Designing a nanobody against a MazF family protein

The target, a MazF family transcriptional regulator from Nitrospirota: MTSYDRGDVVLATLPFSGLTGIKQRPAVVVSAPHPSVDLLLLPPTSKLEHLQLGEFALADWKAAGLLFPSAIKRGLFTLDSARINRRFGRLTTADQEGLNRALRLWLGL

The starting nanobody (VHH): QVQLVESGGGLVQAGGSLRLSCAASGRTFSDNPMGWFRQAPGKEREFVAVVSWNGGYTDYAHSVKGRFTISRDNAKNTVYLQMNSLKPEDTAVYYCAVDDETSPSGGYTYWGQGTQVTVSS

Folding the sequences together gives this model.
């Protein structure tokens, strides 16, 4: 029913460490729409120091709907789309281009 | 438990200055960015300023750039906002925030209770 596109910034329900906490946190959709319910996501980080190969700070984190200056660091994960609460932002075209470059590099494409 | 407590707000004349402080307790945040946000009545909370863990990176909302300065003292687990050349438009409740991505909570934001700043003409 609801489709998520690459570059969407979504609020995802993730279990946090410890026993029982469930937290909602931002994540960037990196997968294309697919009949499967699973998404590939990258959670942005506000830890901007020591960016490694391919990692980059978002040029416009505010337009993406984020609270703090944020970077894309390596850390892909999958998540059932049922754990997505809503889309609340979208990367700018320039930041999506940065994401594409990072993904090509990290995935050896 | 983690608490953030803002102080230093109050009533000030336009053109005046205030210095806000936000003391964190319950854990040390020397590896985390800290920031200031504000909310005027009937408006959404907006970004004001952010400082990286070591002070090496700062950013400001356009409306406050050149007038406000964020700084931090990690020994005191505290972040500051020096507000100069205050305008009536700066009237708002000011909140400090810490973005905590330390392992397992990943991206959790702690918020203070806020301190009122009122700038009169």
């Amino acid at each position: 029913m609801t489709s998520y596109d690459r570059g969407d910034v979504v609020l995802a329900t993730l279990p946090f460490s410890g026993l029982t906490g469930i937290k909602q946190r931002p994540a960037v959709v990196v997968s294309a729409p697919h009949p499967s319910v699973d998404l590939l996501l990258l959670p942005p980080t506000s830890k901007l120091e020591h960016l490694q190969l391919g990692e980059f700070a978002l040029a416009d984190w505010k337009a993406a709907g984020l609270l703090f200056p944020s970077a894309i660091k390596r850390g892909l994960f999958t998540l059932d789309s049922a754990r997505i609460n809503r889309r609340f932002g979208r990367l700018t075209t320039a930041d999506q281009e940065g994401l594409n470059r990072a993904l090509r590099l990290w995935l050896g494409l | 438990q983690v608490q953030l407590v803002e102080s230093g707000g109050g009533l000030v004349q336009a053109g005046g200055s205030l210095r806000l402080s936000c003391a964190a307790s319950g854990r040390t945040f020397s590896d985390n960015p800290m920031g200031w946000f504000r909310q005027a009545p009937g408006k959404e909370r907006e970004f004001v300023a952010v400082v990286s863990w070591n002070g090496g990176y700062t950013d400001y909302a356009h409306s406050v750039k050149g007038r406000f300065t964020i700084s931090r003292d990690n020994a005191k687990n505290t972040v500051y906002l020096q507000m100069n050349s205050l305008k009536p438009e700066d009237t708002a409740v000011y909140y400090c925030a810490v973005d905590d991505e330390t392992s397992p909570s990943g991206g959790y934001t702690y918020w203070g209770q806020g301190t009122q700043v009122t700038v009169s003409s």

Residues are numbered sequentially along each chain, not by an antibody scheme. The starting binder meets two target loops, Thr45 to Glu49 and Leu67 to Pro69, along with Lys23 on a strand and Trp61 and Lys62 on a helix. All three of its CDR loops take part, as does its framework. Every structure and binding effect here is computed, and none has been measured. Each candidate changes the template, the best binder so far, and is compared with it.

Candidate 1. What do Asp99Tyr, Pro104Leu and Ser105His do together in CDR3? Result: Predicted affinity falls, and the template stays. Asp99 hydrogen-bonds to the target's Ser46 and rests against its Phe68, while Pro104 and Ser105 contribute little contact. The candidate cannot be placed reliably on the target, so the fit of the bulkier side chains is unknown.

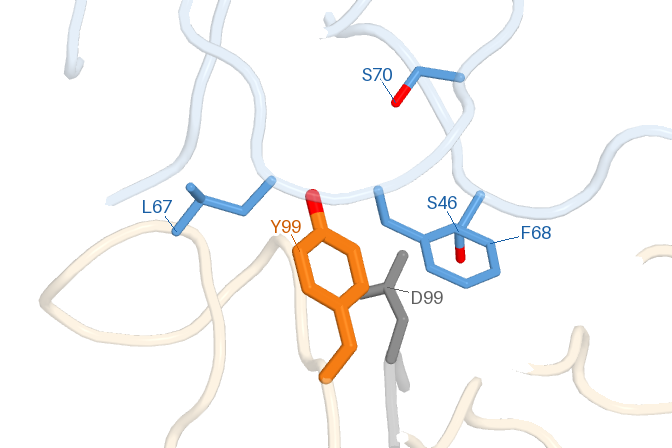
Asp99Tyr near the target's Ser46 and Phe68, with the old side chain gray, the new one orange and target residues blue. The close-ups each come from a single predicted structure, whose polar contacts are dashed; only those that persist from model to model count as bonds in the text.

Candidate 2. How does Ser105Phe fare alone in CDR3? Result: The modelled interaction is about as strong as before, so the change is not kept. Serine has no consistent partner, whereas phenylalanine reaches the target's Leu14. The binder shifts, however, and its Ala97 leaves the target's Phe68, which may offset the new hydrophobic contact.

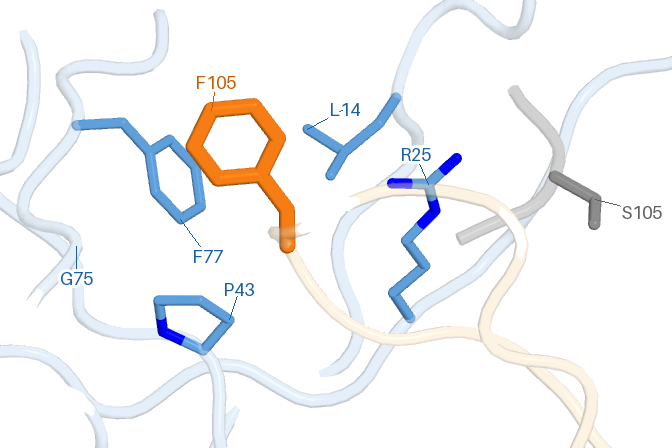
Ser105Phe near the target's Leu14, Arg25 and Phe77, with the old binder superimposed on the new pose.

Candidate 3. What follows from Asp31Gln in CDR1 with Glu101Tyr and Ser105Trp in CDR3? Result: Predicted affinity falls sharply, and the template stands. Asp31 has a backbone hydrogen bond to the target's Lys47, and Glu101 bonds to the target's Thr45 and Ser46 backbone. No dependable binding position emerges for the candidate. Losing the glutamate's hydrogen bonds is a plausible cause, but it is not tested alone.

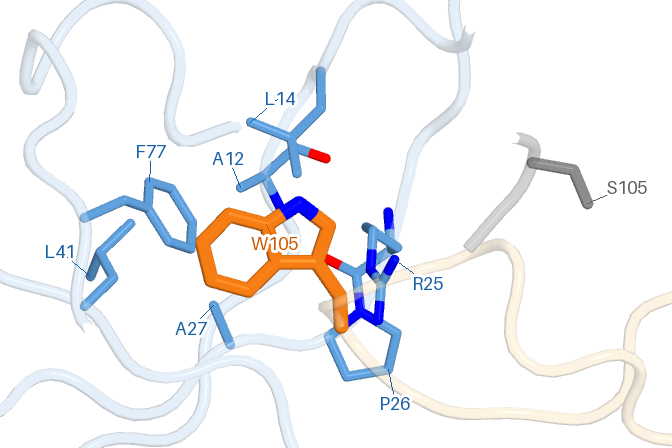
Ser105Trp near the target's Leu14, Arg25 and Pro26, with the candidate superimposed on the earlier design's pose.

Candidate 4. What is the effect of Gly107Trp in CDR3? Result: The modelled interaction gets stronger, and this becomes the template. Glycine makes no lasting contact. Tryptophan lies against the target's Arg25, Pro26, Pro44, Thr45 and Ser46, and its backbone hydrogen-bonds to that of the target's Gln24. The broad ring probably helps by covering unused surface between strand and loop. As the binder shifts, its Phe47 replaces its Tyr57 against the target's Pro69, and its Pro33 reaches the target's Lys47.

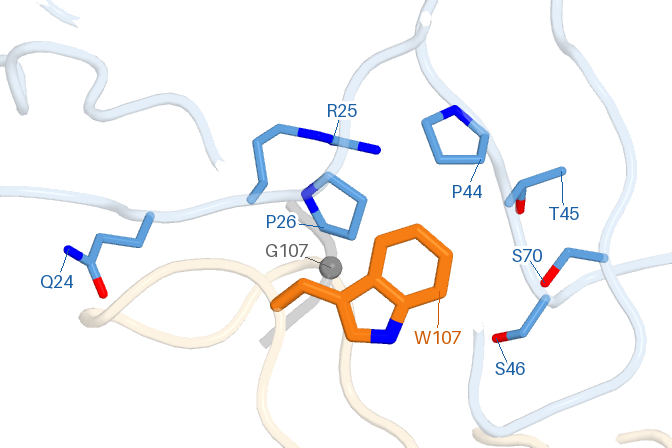
Gly107Trp with the target's Gln24, Arg25, Pro26 and Pro44 to Ser46.

Candidate 5. How does the binder respond to Asp31Ile in CDR1? Result: Predicted affinity falls, so aspartate stays. Both side chains only graze the target's Lys47, and the binder's Pro33 loses its contact with that lysine. A negative charge may suit the lysine's surroundings better than a hydrocarbon does, though the contacts explain little.

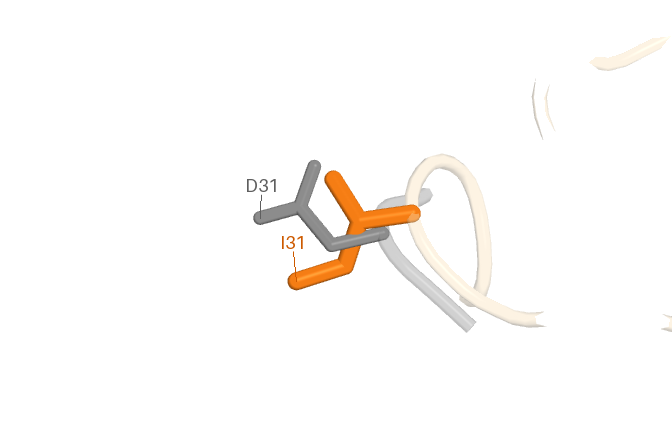
Asp31Ile, with no target residue near enough to be drawn.

Candidate 6. What happens with Val50Thr in CDR2 and Asp99Gly in CDR3? Result: The modelled interaction gets much weaker, and neither change is kept. Val50 sits against the target's Phe68 and Pro69, and Asp99 bonds to the target's Ser46. The candidate's position is uncertain. Either a hydroxyl beside that hydrophobic patch or the missing side chain at 99 could be responsible.

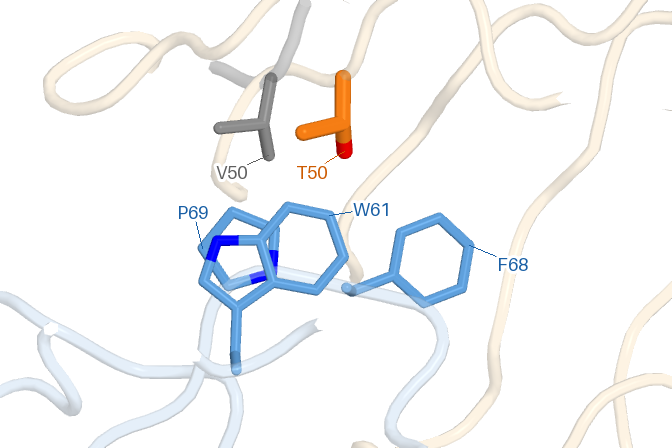
Val50Thr beside the target's Trp61, Phe68 and Pro69.

Candidate 7. How do Gly56Ser in CDR2 and Asp99Asn and Ser105Glu in CDR3 perform? Result: Predicted affinity rises, and all three enter the template. Asn99 keeps aspartate's bond to the target's Ser46 and contact with its Phe68, without placing a charge beside the ring. Ser56 just brushes the target's Glu49, while Glu105 lacks the backbone bond that Ser105 makes to the target's Gln24 in the outgoing template. The contacts do not explain the gain, and no single change can be credited.

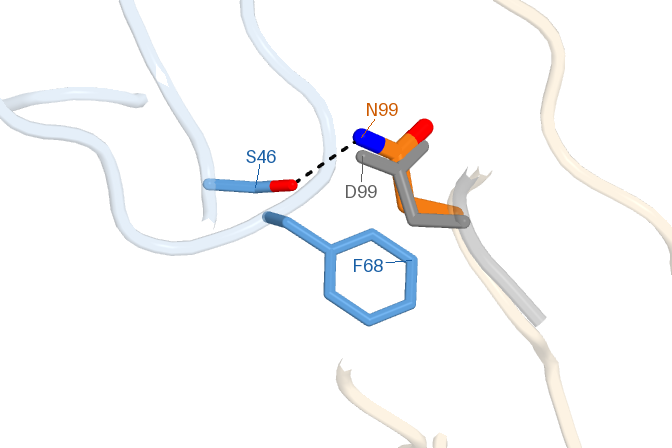
Asp99Asn with the target's Ser46 and Phe68.

Candidate 8. What comes of Gly35Asn in CDR1 with Tyr57Phe in CDR2? Result: Predicted affinity drops steeply, leaving the template in place. Gly35 lies at the edge of the target's Phe68, and Tyr57 rests on its Leu48. The candidate finds no convincing position. A side chain at 35 might crowd the interface, but the loss of tyrosine's hydroxyl cannot be ruled out.

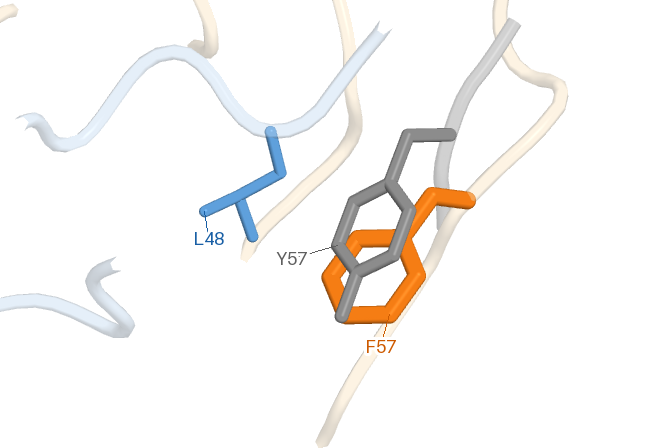
Tyr57Phe beside the target's Leu48.

Candidate 9. What do Ala97Ile and Thr109Ile do in CDR3? Result: The modelled interaction gets far weaker, and both are discarded. Ile97 touches the target's Phe68 as alanine does, and Ile109 adds Phe68 to threonine's contact with the target's Leu67. Yet framework Phe37 loses Phe68, and the binder's Asp31 loses its backbone bond to the target's Lys47. Despite some gains elsewhere, the added bulk may disturb a patch that is already filled.

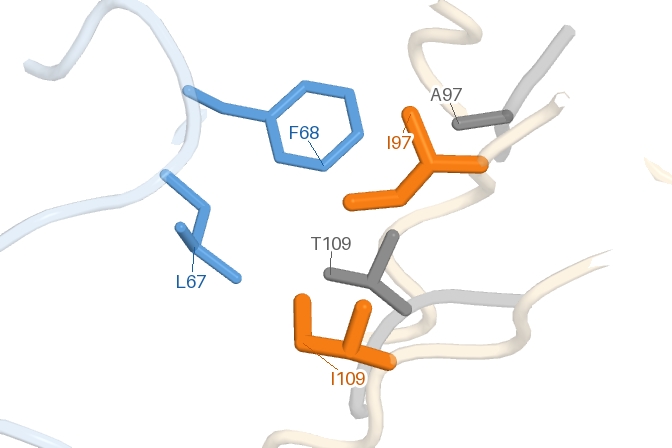
Thr109Ile and Ala97Ile with the target's Leu67 and Phe68.

Candidate 10. How does Pro33Ala in CDR1 fare? Result: Predicted affinity falls a long way, so proline stays. Proline rests on the target's Ser46, whereas alanine contacts its Phe68 instead. The binder's Ala97 comes away from Phe68, and its Ser103 loses a backbone bond to the target's Lys23. Proline's rigid ring may help hold the loops in register.

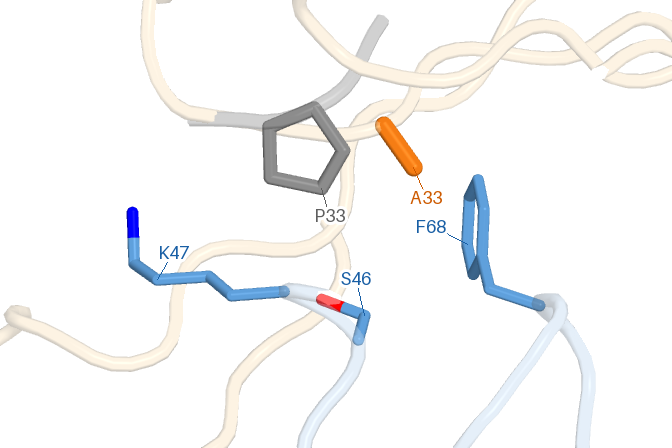
Pro33Ala near the target's Ser46, Lys47 and Phe68.

Candidate 11. What is the effect of Tyr57Ser in CDR2 with Thr109Ile in CDR3? Result: The modelled interaction gets weaker, and the template is retained. Ile109 again touches the target's Leu67 and Phe68, but the small serine gives up tyrosine's contact with the target's Leu48. The binder's Ser103 and Trp107 also lose contacts. Uncovering the leucine is a plausible cost, although Thr109Ile appears in both this setback and candidate 9.

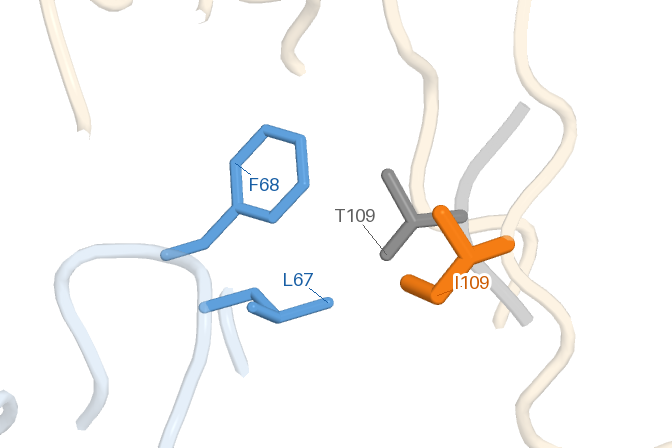
Thr109Ile beside the target's Leu67 and Phe68.

Candidate 12. What happens with Trp53Phe in CDR2? Result: Predicted affinity is essentially unchanged, and the template keeps tryptophan. Phenylalanine cannot make tryptophan's hydrogen bond to the target's Glu49, but it still lies against that residue and also reaches the target's His50. Either the bond matters little or the new contact compensates.

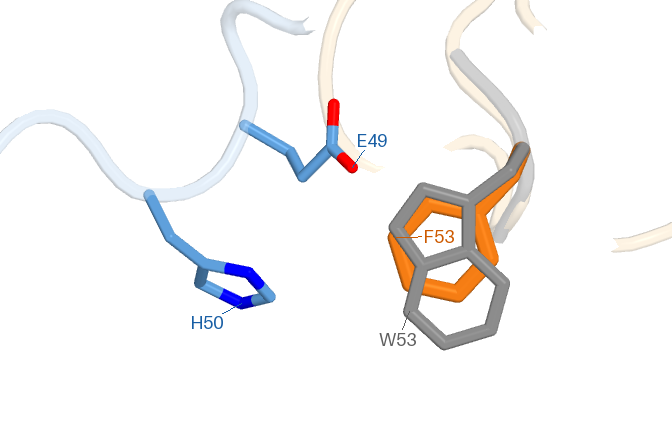
Trp53Phe with the target's Glu49 and His50.

Candidate 13. How do Pro33Ala in CDR1, Trp53Arg in CDR2 and Trp107Gly in CDR3 act together? Result: The modelled interaction weakens, and none is adopted. Ala33 and Arg53 scarcely reach the target's Ser46 and Glu49, respectively. Gly107 forms a backbone bond to the target's Lys23 but covers none of tryptophan's surface, and the binder's Asn99 loses its bond to Ser46. The loss is smaller than for Pro33Ala alone, so these effects do not simply add.

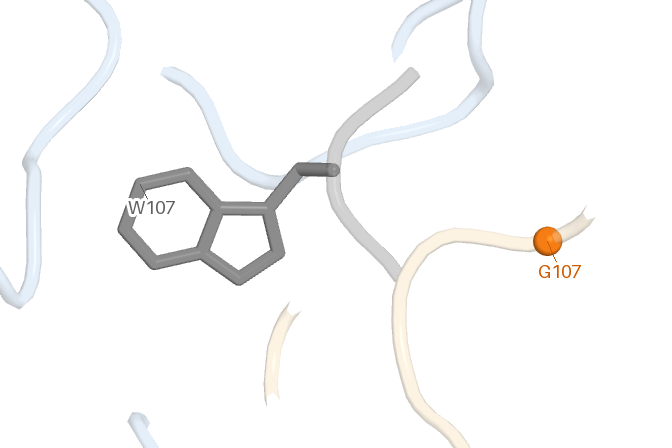
Trp107Gly, with the old binder superimposed on the new pose and no target residue close enough to show.

Candidate 14. What do Asn54Tyr and Ser56Arg do in CDR2? Result: Predicted affinity rises, making this the new template. The old residues only skim the target. Both new ones lie against the target's Glu49 and form backbone hydrogen bonds to it, and Arg56 also bonds to the target's His50. The binder's Ser52 gains a bond to Glu49 as its Trp53 lets go. Arginine's positive charge should suit this acidic spot, but the two changes share the credit.

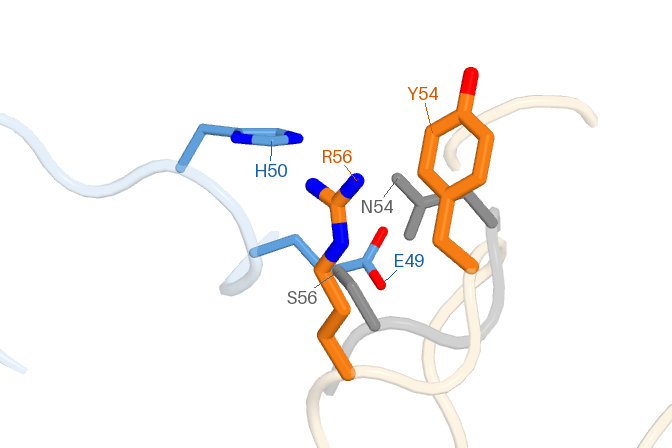
Asn54Tyr and Ser56Arg with the target's Glu49 and His50.

Candidate 15. What follows from Pro33Asp in CDR1 and Tyr54Arg in CDR2? Result: The modelled interaction gets much weaker, so the template holds. Asp33 gives up proline's close contact with the target's Ser46 and Phe68. Arg54 still touches the target's Glu49 but lacks the backbone bond, despite its complementary charge. Candidate 10 makes the loss of proline a likely contributor.

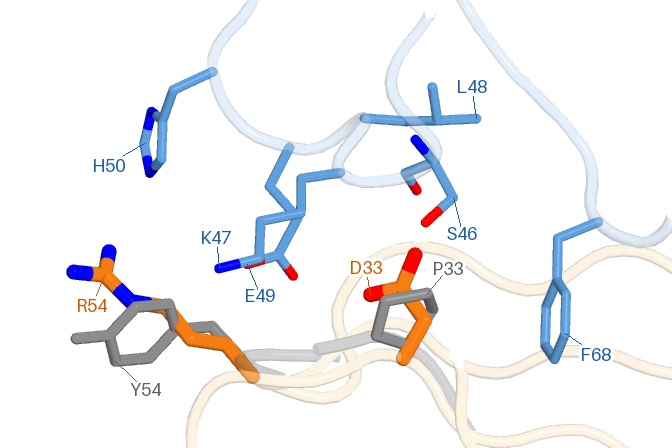
Pro33Asp and Tyr54Arg near the target's Ser46 to His50 and Phe68.

Candidate 16. How does Asn99Ile fare in CDR3? Result: Predicted affinity falls sharply, and asparagine stays. Isoleucine keeps the contact with the target's Phe68 but cannot hydrogen-bond to its Ser46. No other contact changes, which suggests that this position needs a polar partner for the serine.

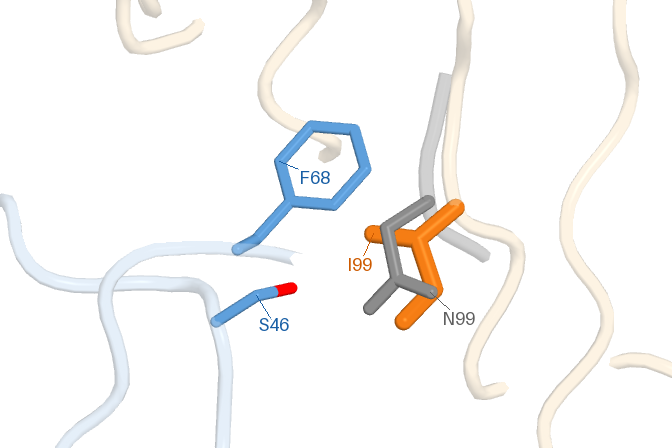
Asn99Ile beside the target's Ser46 and Phe68.

Candidate 17. What is the effect of Asp59Ser in CDR2 with Asn99Phe in CDR3? Result: The modelled interaction is far weaker, and both changes are dropped. Position 59 has only glancing contacts either way. Phe99 touches the target's Ser46 and Phe68 but makes no hydrogen bond, and the binder's Trp107 loses its backbone bond to the target's Gln24. As in candidate 16, nonpolar contact seems a poor substitute at 99.

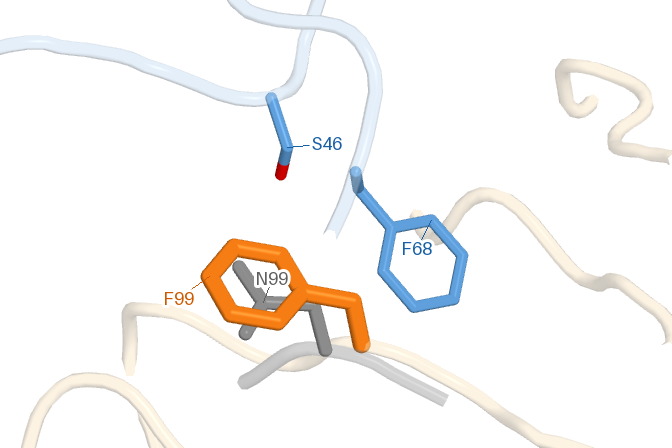
Asn99Phe with the target's Ser46 and Phe68.

Candidate 18. How do Asp31Asn in CDR1 and Tyr54Ile and Tyr57Leu in CDR2 perform? Result: Predicted affinity falls, and the template is kept. Asn31 trades packing against the target's Lys47 for a backbone bond, and Ile54 preserves tyrosine's contacts with the target's Glu49. Leu57 holds the target's Leu48 but swaps its Pro69 for Glu49. The binder's Pro33, Arg56 and Glu101 also lose packing, so the cost may be spread across the interface.

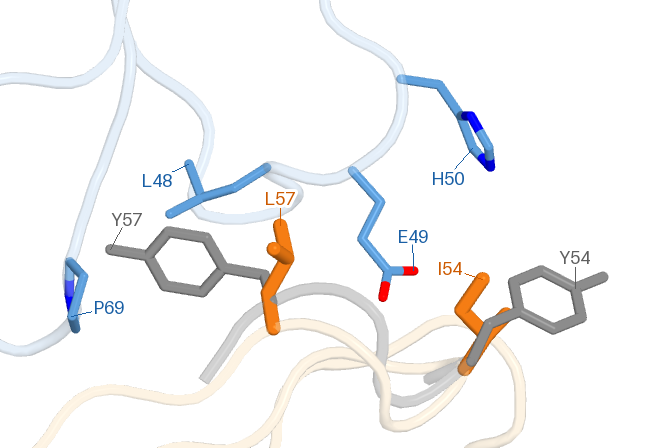
Tyr57Leu and Tyr54Ile near the target's Leu48, Glu49, His50 and Pro69.

The best design overall is candidate 14, whose predicted affinity is far above that of the start and whose interface is modelled with confidence. It carries Asn54Tyr, Gly56Arg, Asp99Asn, Ser105Glu and Gly107Trp.

Its sequence: QVQLVESGGGLVQAGGSLRLSCAASGRTFSDNPMGWFRQAPGKEREFVAVVSWYGRYTDYAHSVKGRFTISRDNAKNTVYLQMNSLKPEDTAVYYCAVNDETSPEGWYTYWGQGTQVTVSS

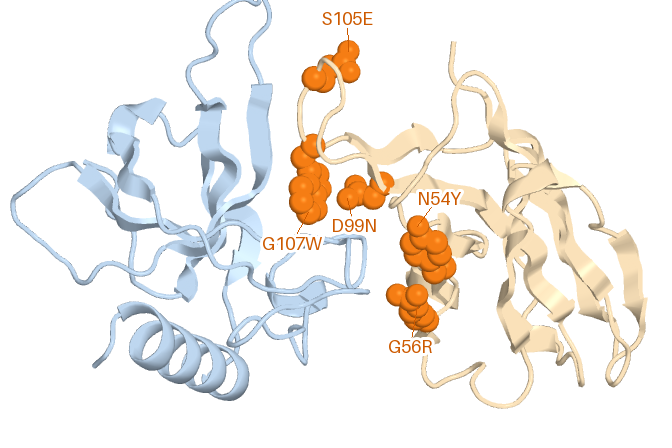
The whole final complex, with the target pale blue, the binder pale orange and side chains that differ from the start as orange spheres.

For this target, the predictions favor a large aromatic at binder position 107, covering the target's Arg25, Pro26, Pro44 and Thr45. This is the only gain traced to a single change. At the target's Thr45 and Ser46 they favor hydrogen-bonding side chains, a compact Asn or Asp at binder position 99 and Glu at 101, with rigid Pro33 alongside. Around the target's Glu49 and His50 they favor Tyr54 and Arg56 together, while position 53 tolerates either Trp or Phe in the setting tested.

The target's hydrophobic Leu67, Phe68 and Pro69 appear well served by the binder's Phe37, Phe47, Val50, Ala97 and Thr109, with Tyr57 extending to the target's Leu48. The predictions argue most clearly against replacing Pro33 or putting a nonpolar residue at 99, and also against isoleucine at 31. Adding bulk around the target's Phe68 or replacing the binder's Tyr57 looks unfavorable too, though that evidence comes only from combined changes.